Mutating a minibinder against a universal stress protein

The target was a universal stress protein family protein from Fulvivirgaceae.

Target sequence: MRKTILIPTDFTITPLLLLKHVAATSAVELDVIFLYCTSLPDSITDLLFYSPKKIIEAAVTTAFSEGCAVIQNKYPEKIQSIRFELFHARSVDAFQIMAEMNGIDEAILAHTPAASRKQSFDPAPIIRKSAVPFREVDLESHAYAPERDLLTELFVSAV

Starting binder sequence: HLEFLRRVYRKVMTVDKKEGLKRVAKFYREFQKLEKETKDPEIKEIAQDGMDLLKILRDYLGNN

All structures and binding effects described here were computed rather than measured, and they could be mistaken.

The first mutant of the binder was Y9K/I56V. What it did to predicted binding was leave it about as it was. Binder position 9, on helix 1, made no steady contact as tyrosine or lysine. On helix 3, the smaller V56 rested against target Y50 just as I56 had, while elsewhere binder V24 lost its contact with target M101. The starting design remained the running best.

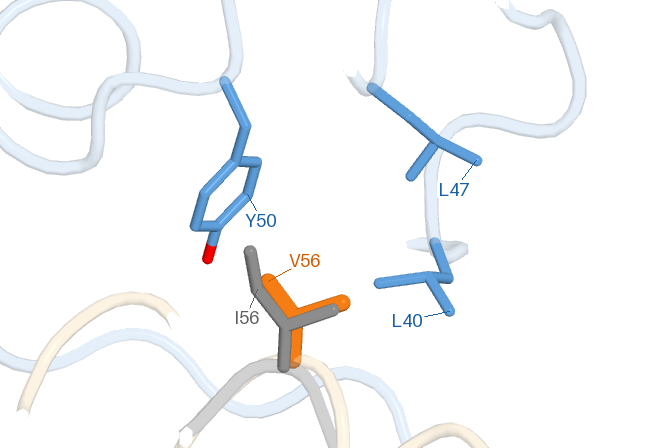
I56V beside target L40, L47 and Y50, with the old side chain in gray, the new one in orange and target residues in blue. Each close-up shows one of several predicted models, with close polar atoms joined by dashes; the text goes by what most predictions agree on, which may be fewer bonds.

Introducing R58V/N63M into the binder sharply lowered its predicted affinity. In the running best, R58 on helix 3 hydrogen-bonded to the backbone of target L86 and lay against F87, A94, I97 and M98. Binder N63 hydrogen-bonded to the backbone of target H88 and R90 and touched A89. The mutant could not be placed reliably on the target and was dropped. Neither new side chain could reproduce those hydrogen bonds, a likely cause, although the two effects could not be separated.

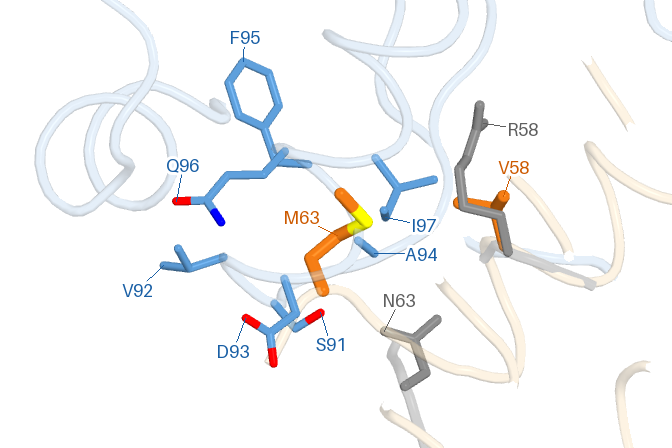
R58V/N63M laid onto the earlier pose, near the target stretch from S91 to I97.

Basically, A25K/G62K pushed predicted binding downward. A25, on helix 2, had sat against target I97, and G62, near the end of helix 3, had made a backbone hydrogen bond to target S91. The mutant adopted a different pose in which neither lysine held a steady contact, and it was not kept. Long, charged side chains may not have fitted where such small residues had approached the target.

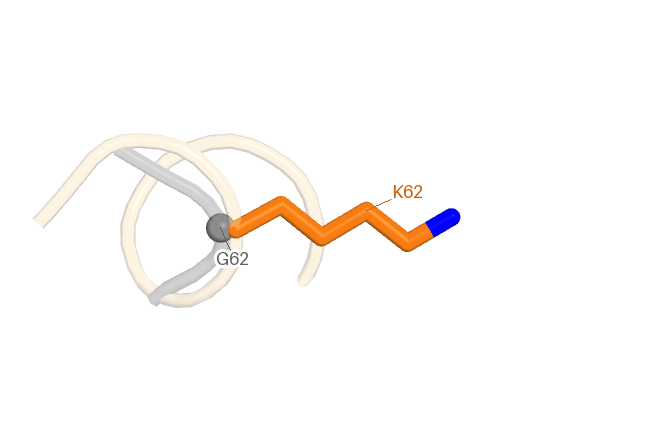
G62K with the old binder laid onto the new pose and no target residue near enough to draw.

According to the structural model, T14S/I56V greatly increased binding to the target. Position 14, on helix 1, had no steady contact before or after, while V56 now touched target L47 as well as Y50. Nearby, binder L53 gained target L48, and binder Y60 gained target L40 and L47. In exchange, binder L21 lost target D93, and binder R58 lost target F87. Helix 3 seemed to have settled more fully against the target's leucine-rich loop, burying nonpolar surface. Since I56V had brought no gain alongside Y9K, the valine alone could not be credited. This mutant became the running best.

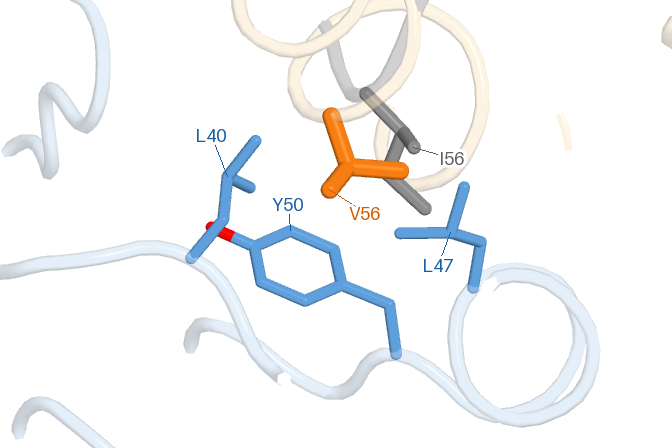
I56V with target L40, L47 and Y50.

What D16S/I46M did to modelled binding was strengthen it. Binder position 16 lay in a loop and position 46 on helix 3, and neither engaged the target steadily in either form, so the contacts did not explain the gain. Both mutations were carried forward.

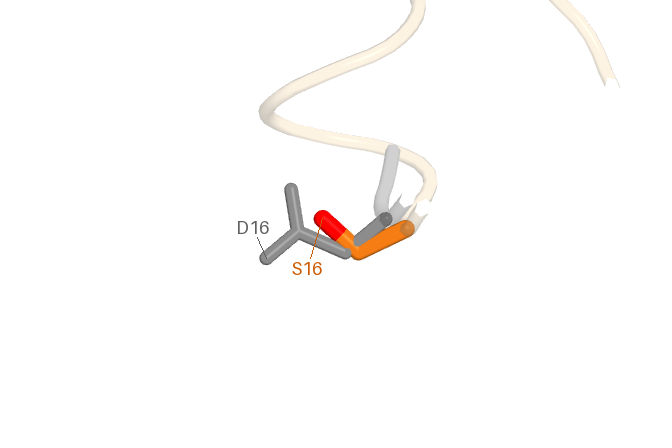
D16S, with no target residue close enough to be shown.

Introducing Y28V/D59V greatly lowered the binder's expected affinity. Y28, on helix 2, had leaned on target M101. D59, on helix 3, had fitted against target F87, H88 and A89 and hydrogen-bonded to the H88 backbone. No dependable pose emerged, and the running best stood. Valine offered neither the reach of an aromatic ring nor a side-chain hydrogen bond acceptor, so either substitution could have been responsible.

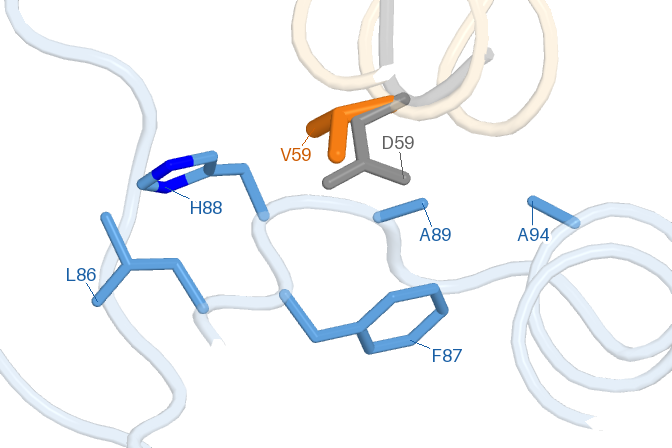
D59V overlaid on the earlier pose, with target L86, F87, H88, A89 and A94.

Basically, Y28F/D59N pushed computed binding far downward. Phenylalanine preserved the ring that had met target M101, and asparagine roughly preserved the shape that had fitted beside target H88, yet the binder again lacked a convincing pose. This suggested that the Y28 hydroxyl, the D59 carboxylate or both mattered. The mutant was set aside.

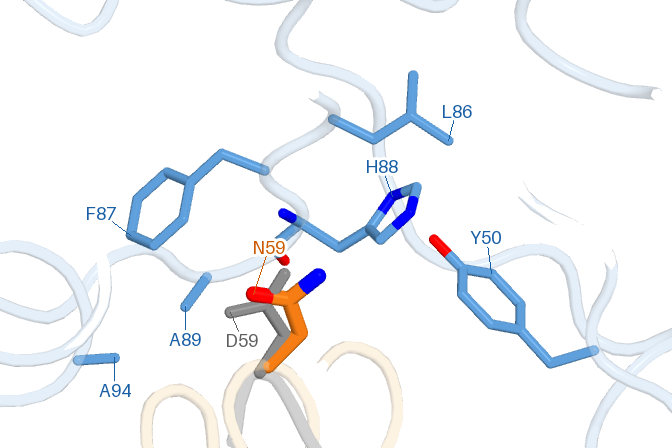
D59N overlaid on the earlier pose, with target Y50, L86 to A89, and A94.

According to the structural model, R29K/K33E increased binding. Both positions lay on helix 2. R29 had formed a salt bridge with target E100, which K29 did not maintain, and position 33 made no steady contact with either charge. The contacts did not account for the improvement, but the salt bridge appeared dispensable. The pair joined the running best.

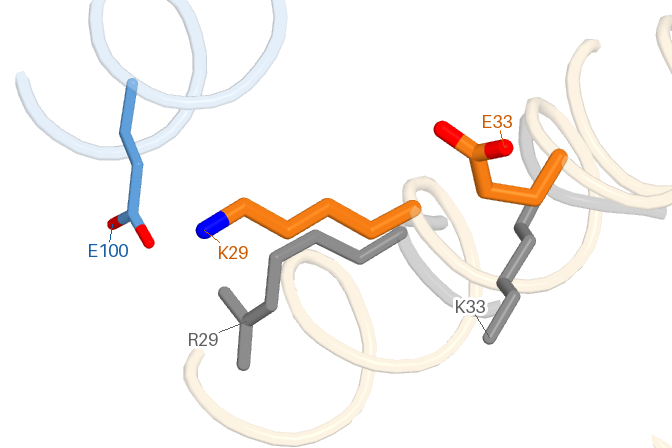
R29K/K33E with target E100.

What H1S/E45K did to predicted binding was weaken it severely. Neither position 1, at the binder's amino terminus, nor position 45, on helix 3, touched the target steadily before or after. The contacts left this loss unexplained, and the mutant was discarded.

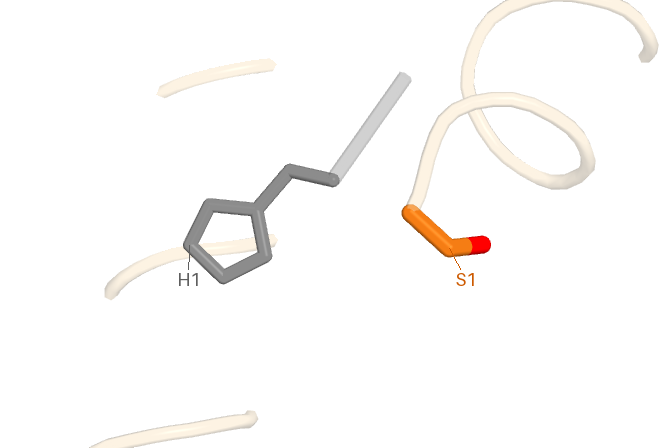
H1S, with no target residue within drawing distance.

Introducing L53S/N63D into the binder cut its computed affinity steeply. L53, on helix 3, had nestled against target L48, and N63 had hydrogen-bonded to the backbone of target H88 and R90. The mutant had no trustworthy placement and was not retained. Serine would have removed much of the nonpolar surface at 53, while aspartate, unlike asparagine, could not donate a side-chain hydrogen bond. Either loss may have contributed.

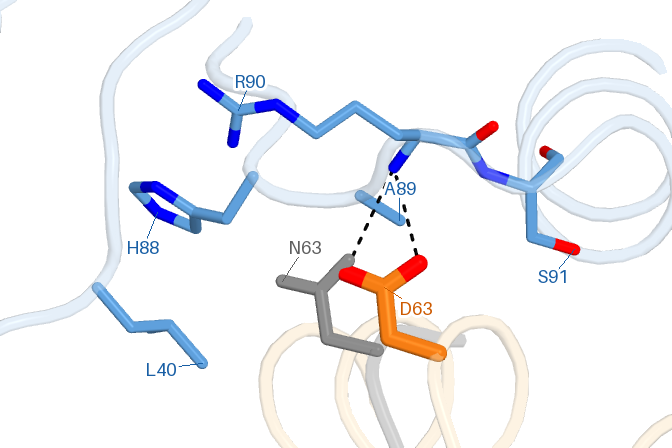
N63D with target L40 and H88 to S91.

Basically, Y28T/K29R drove modelled binding a long way down. Y28 had contacted target M101, whereas K29 had no steady partner, and the mutant yielded no reliable complex. Because arginine at 29 had been compatible with the earlier poses, suspicion fell mainly on the short threonine, which probably could not cover the methionine as a ring did. The reversion could also have cost something. The running best was unchanged.

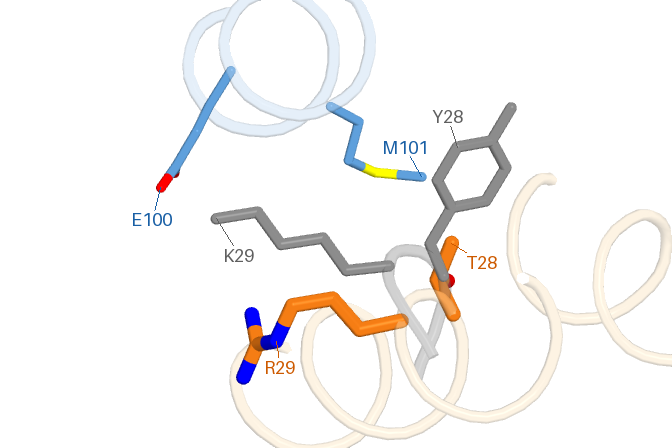
Y28T/K29R with target E100 and M101.

According to the structural model, L21F/L53V decreased binding. On helix 2, L21 had touched target I97, and the larger F21 reached target D93 and A94 as well. However, V53 lost the contact with target L48, and binder G62 lost its hydrogen bond to target S91. The added packing apparently did not repay those losses, and the mutant was passed over.

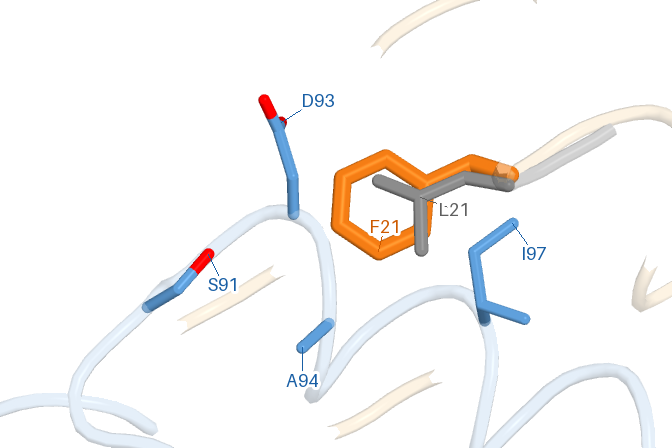
L21F with target S91, D93, A94 and I97.

What A25K/G62E did to expected binding was weaken it greatly. A25 had lain against target I97 and G62 had bonded through its backbone to target S91, but the mutant could not be positioned with confidence and was dropped. With K25 present, both a positive and a negative residue at 62 had now fared poorly. That fitted crowding at either site better than a need for a particular charge at 62.

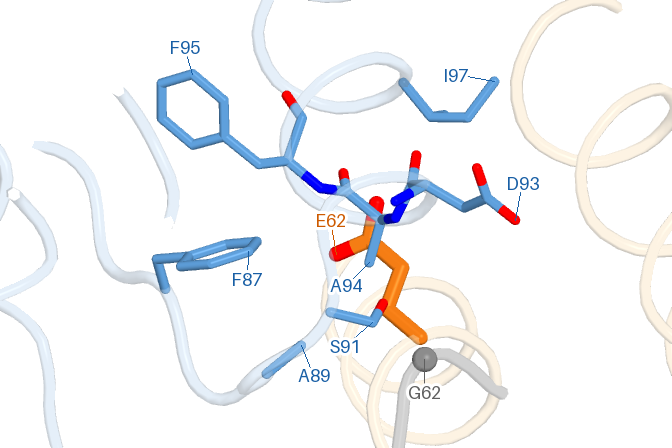
G62E laid onto the earlier pose, among target residues including F87, A89, S91 and A94.

Introducing D52Y/R58W lowered the binder's predicted affinity by a wide margin. D52, on helix 3, had touched target P52, and R58 had combined its hydrogen bond to target L86 with packing against A94, I97 and M98. No credible pose was found, so the running best stayed. Arginine's flexible stem and polar tip seemed to suit this site better than a rigid indole, although the tyrosine at 52 might also have interfered.

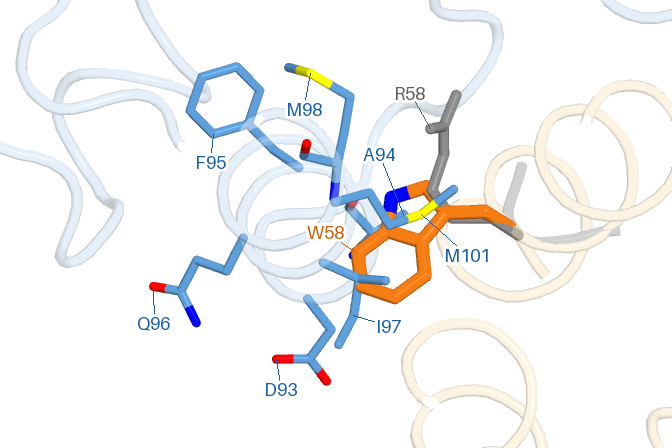
R58W laid onto the earlier pose, with target D93 to M98 and M101.

Basically, Y9H/D59N sent predicted binding sharply downward. In the running best, Y9 had come to rest on target L48, and D59 still held the backbone of target H88. The mutant had no well-defined pose and was rejected. D59N had now accompanied a large loss with two different partners, which pointed to a need for the carboxylate, a stronger hydrogen bond acceptor than an amide.

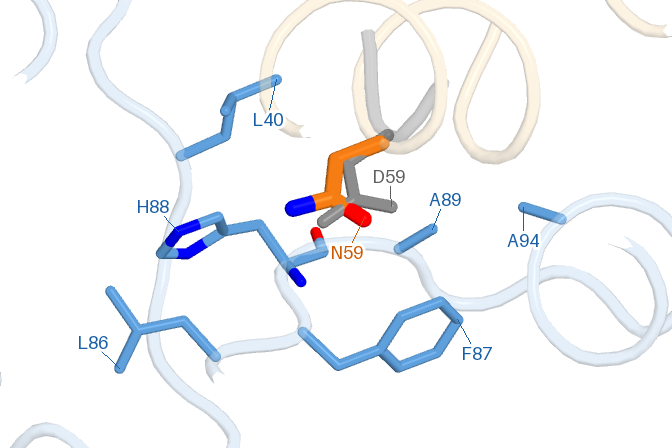
D59N overlaid on the earlier pose, with target L40, L86 to A89, and A94.

According to the structural model, Y9K/E45K increased binding. K9 lay against target L48 as the tyrosine had, plausibly through its hydrocarbon stem, and position 45 still had no steady contact. The contacts therefore offered no clear reason for the gain. Y9K had earlier been part of a neutral pair and E45K part of a very unfavorable one, a reminder that a pair's outcome could not be assigned to each member. This mutant became the running best.

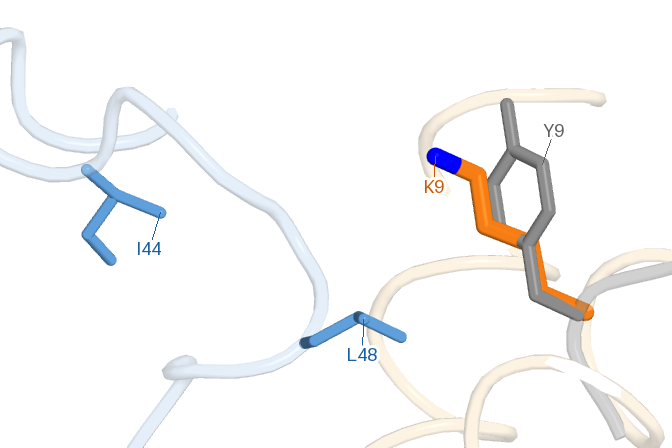
Y9K with target I44 and L48.

What G62N/N63S did to computed binding was weaken it drastically. G62 and N63 had tied the end of helix 3 to target H88, R90 and S91 through hydrogen bonds. The mutant gave no dependable pose and was not adopted. Asparagine may have lacked room or backbone freedom at 62, and serine may have been too short to reach the partners of N63.

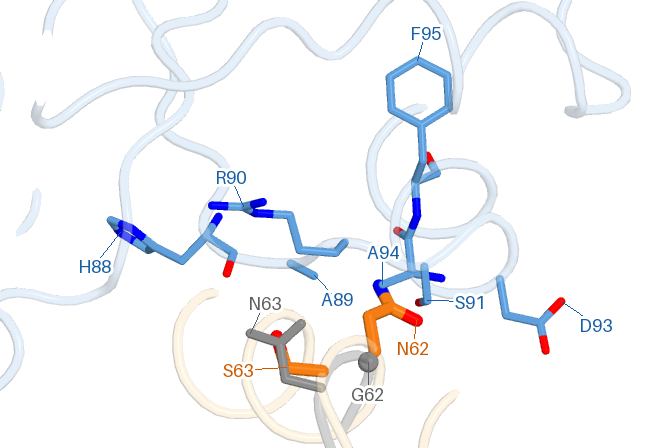
G62N/N63S laid onto the earlier pose, with target H88 to S91 and D93 to F95.

Introducing A25E/D59E into the binder greatly reduced its modelled affinity. A25 had only grazed target I97, E100 and M101, while D59 had kept its place beside target F87, H88 and A89. The mutant could not be placed reliably and was dropped. Glutamate at 59 preserved the charge but may have been too long for the hydrogen bond, and glutamate at 25 may have been crowded or repelled by target E100.

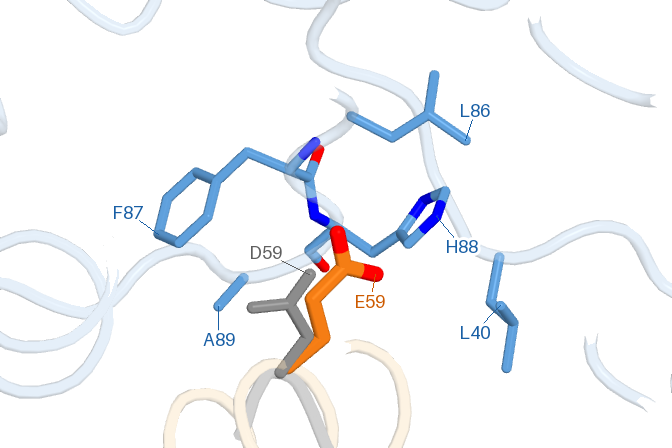
D59E laid onto the earlier pose, with target L40 and L86 to A89.

The best design overall carried Y9K/T14S/D16S/R29K/K33E/E45K/I46M/I56V. It had a confidently modelled interface and was predicted to bind far better than the starting design.

Final binder sequence: HLEFLRRVKRKVMSVSKKEGLKRVAKFYKEFQELEKETKDPEIKKMAQDGMDLLKVLRDYLGNN

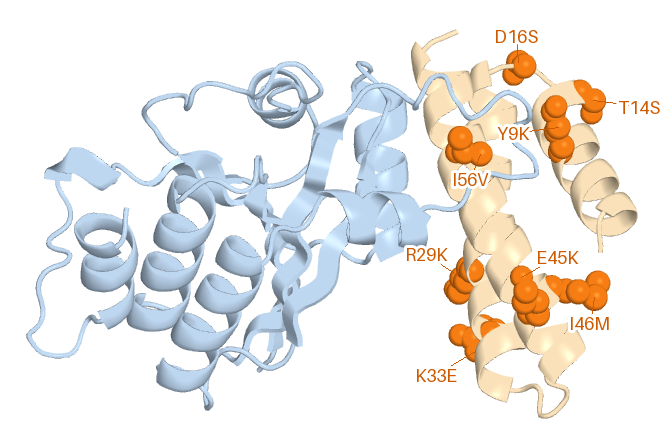
The whole final complex, with the target in pale blue, the binder in pale orange and the side chains that differ from the start as orange spheres.

The predictions favored a binder whose helix 3 met the target's E85 to S91 stretch with closely matched polar groups. On the binder, that meant K55 for a salt bridge to target E85, R58, D59 and N63 for hydrogen bonds to the target backbone, and glycine at 62 beside target S91. They also favored nonpolar packing in two regions. Binder L2, L53, V56, Y60 and K9 covered the target's L40 and L47 to Y50, with binder D52 against target P52. Binder L21, V24, Y28 and R58 covered the target helix around I97 and M101, with a small alanine at binder position 25.

The predictions disfavored pairs that placed larger residues at binder positions 25 or 62, shortened L53, or replaced Y28, R58, D59 or N63, even with close chemical relatives. Because mutations always came in pairs, these preferences remained inferences. Every predicted gain left those residues intact and changed positions at the edge of the interface or outside it, apart from the modest trim of I56 to valine.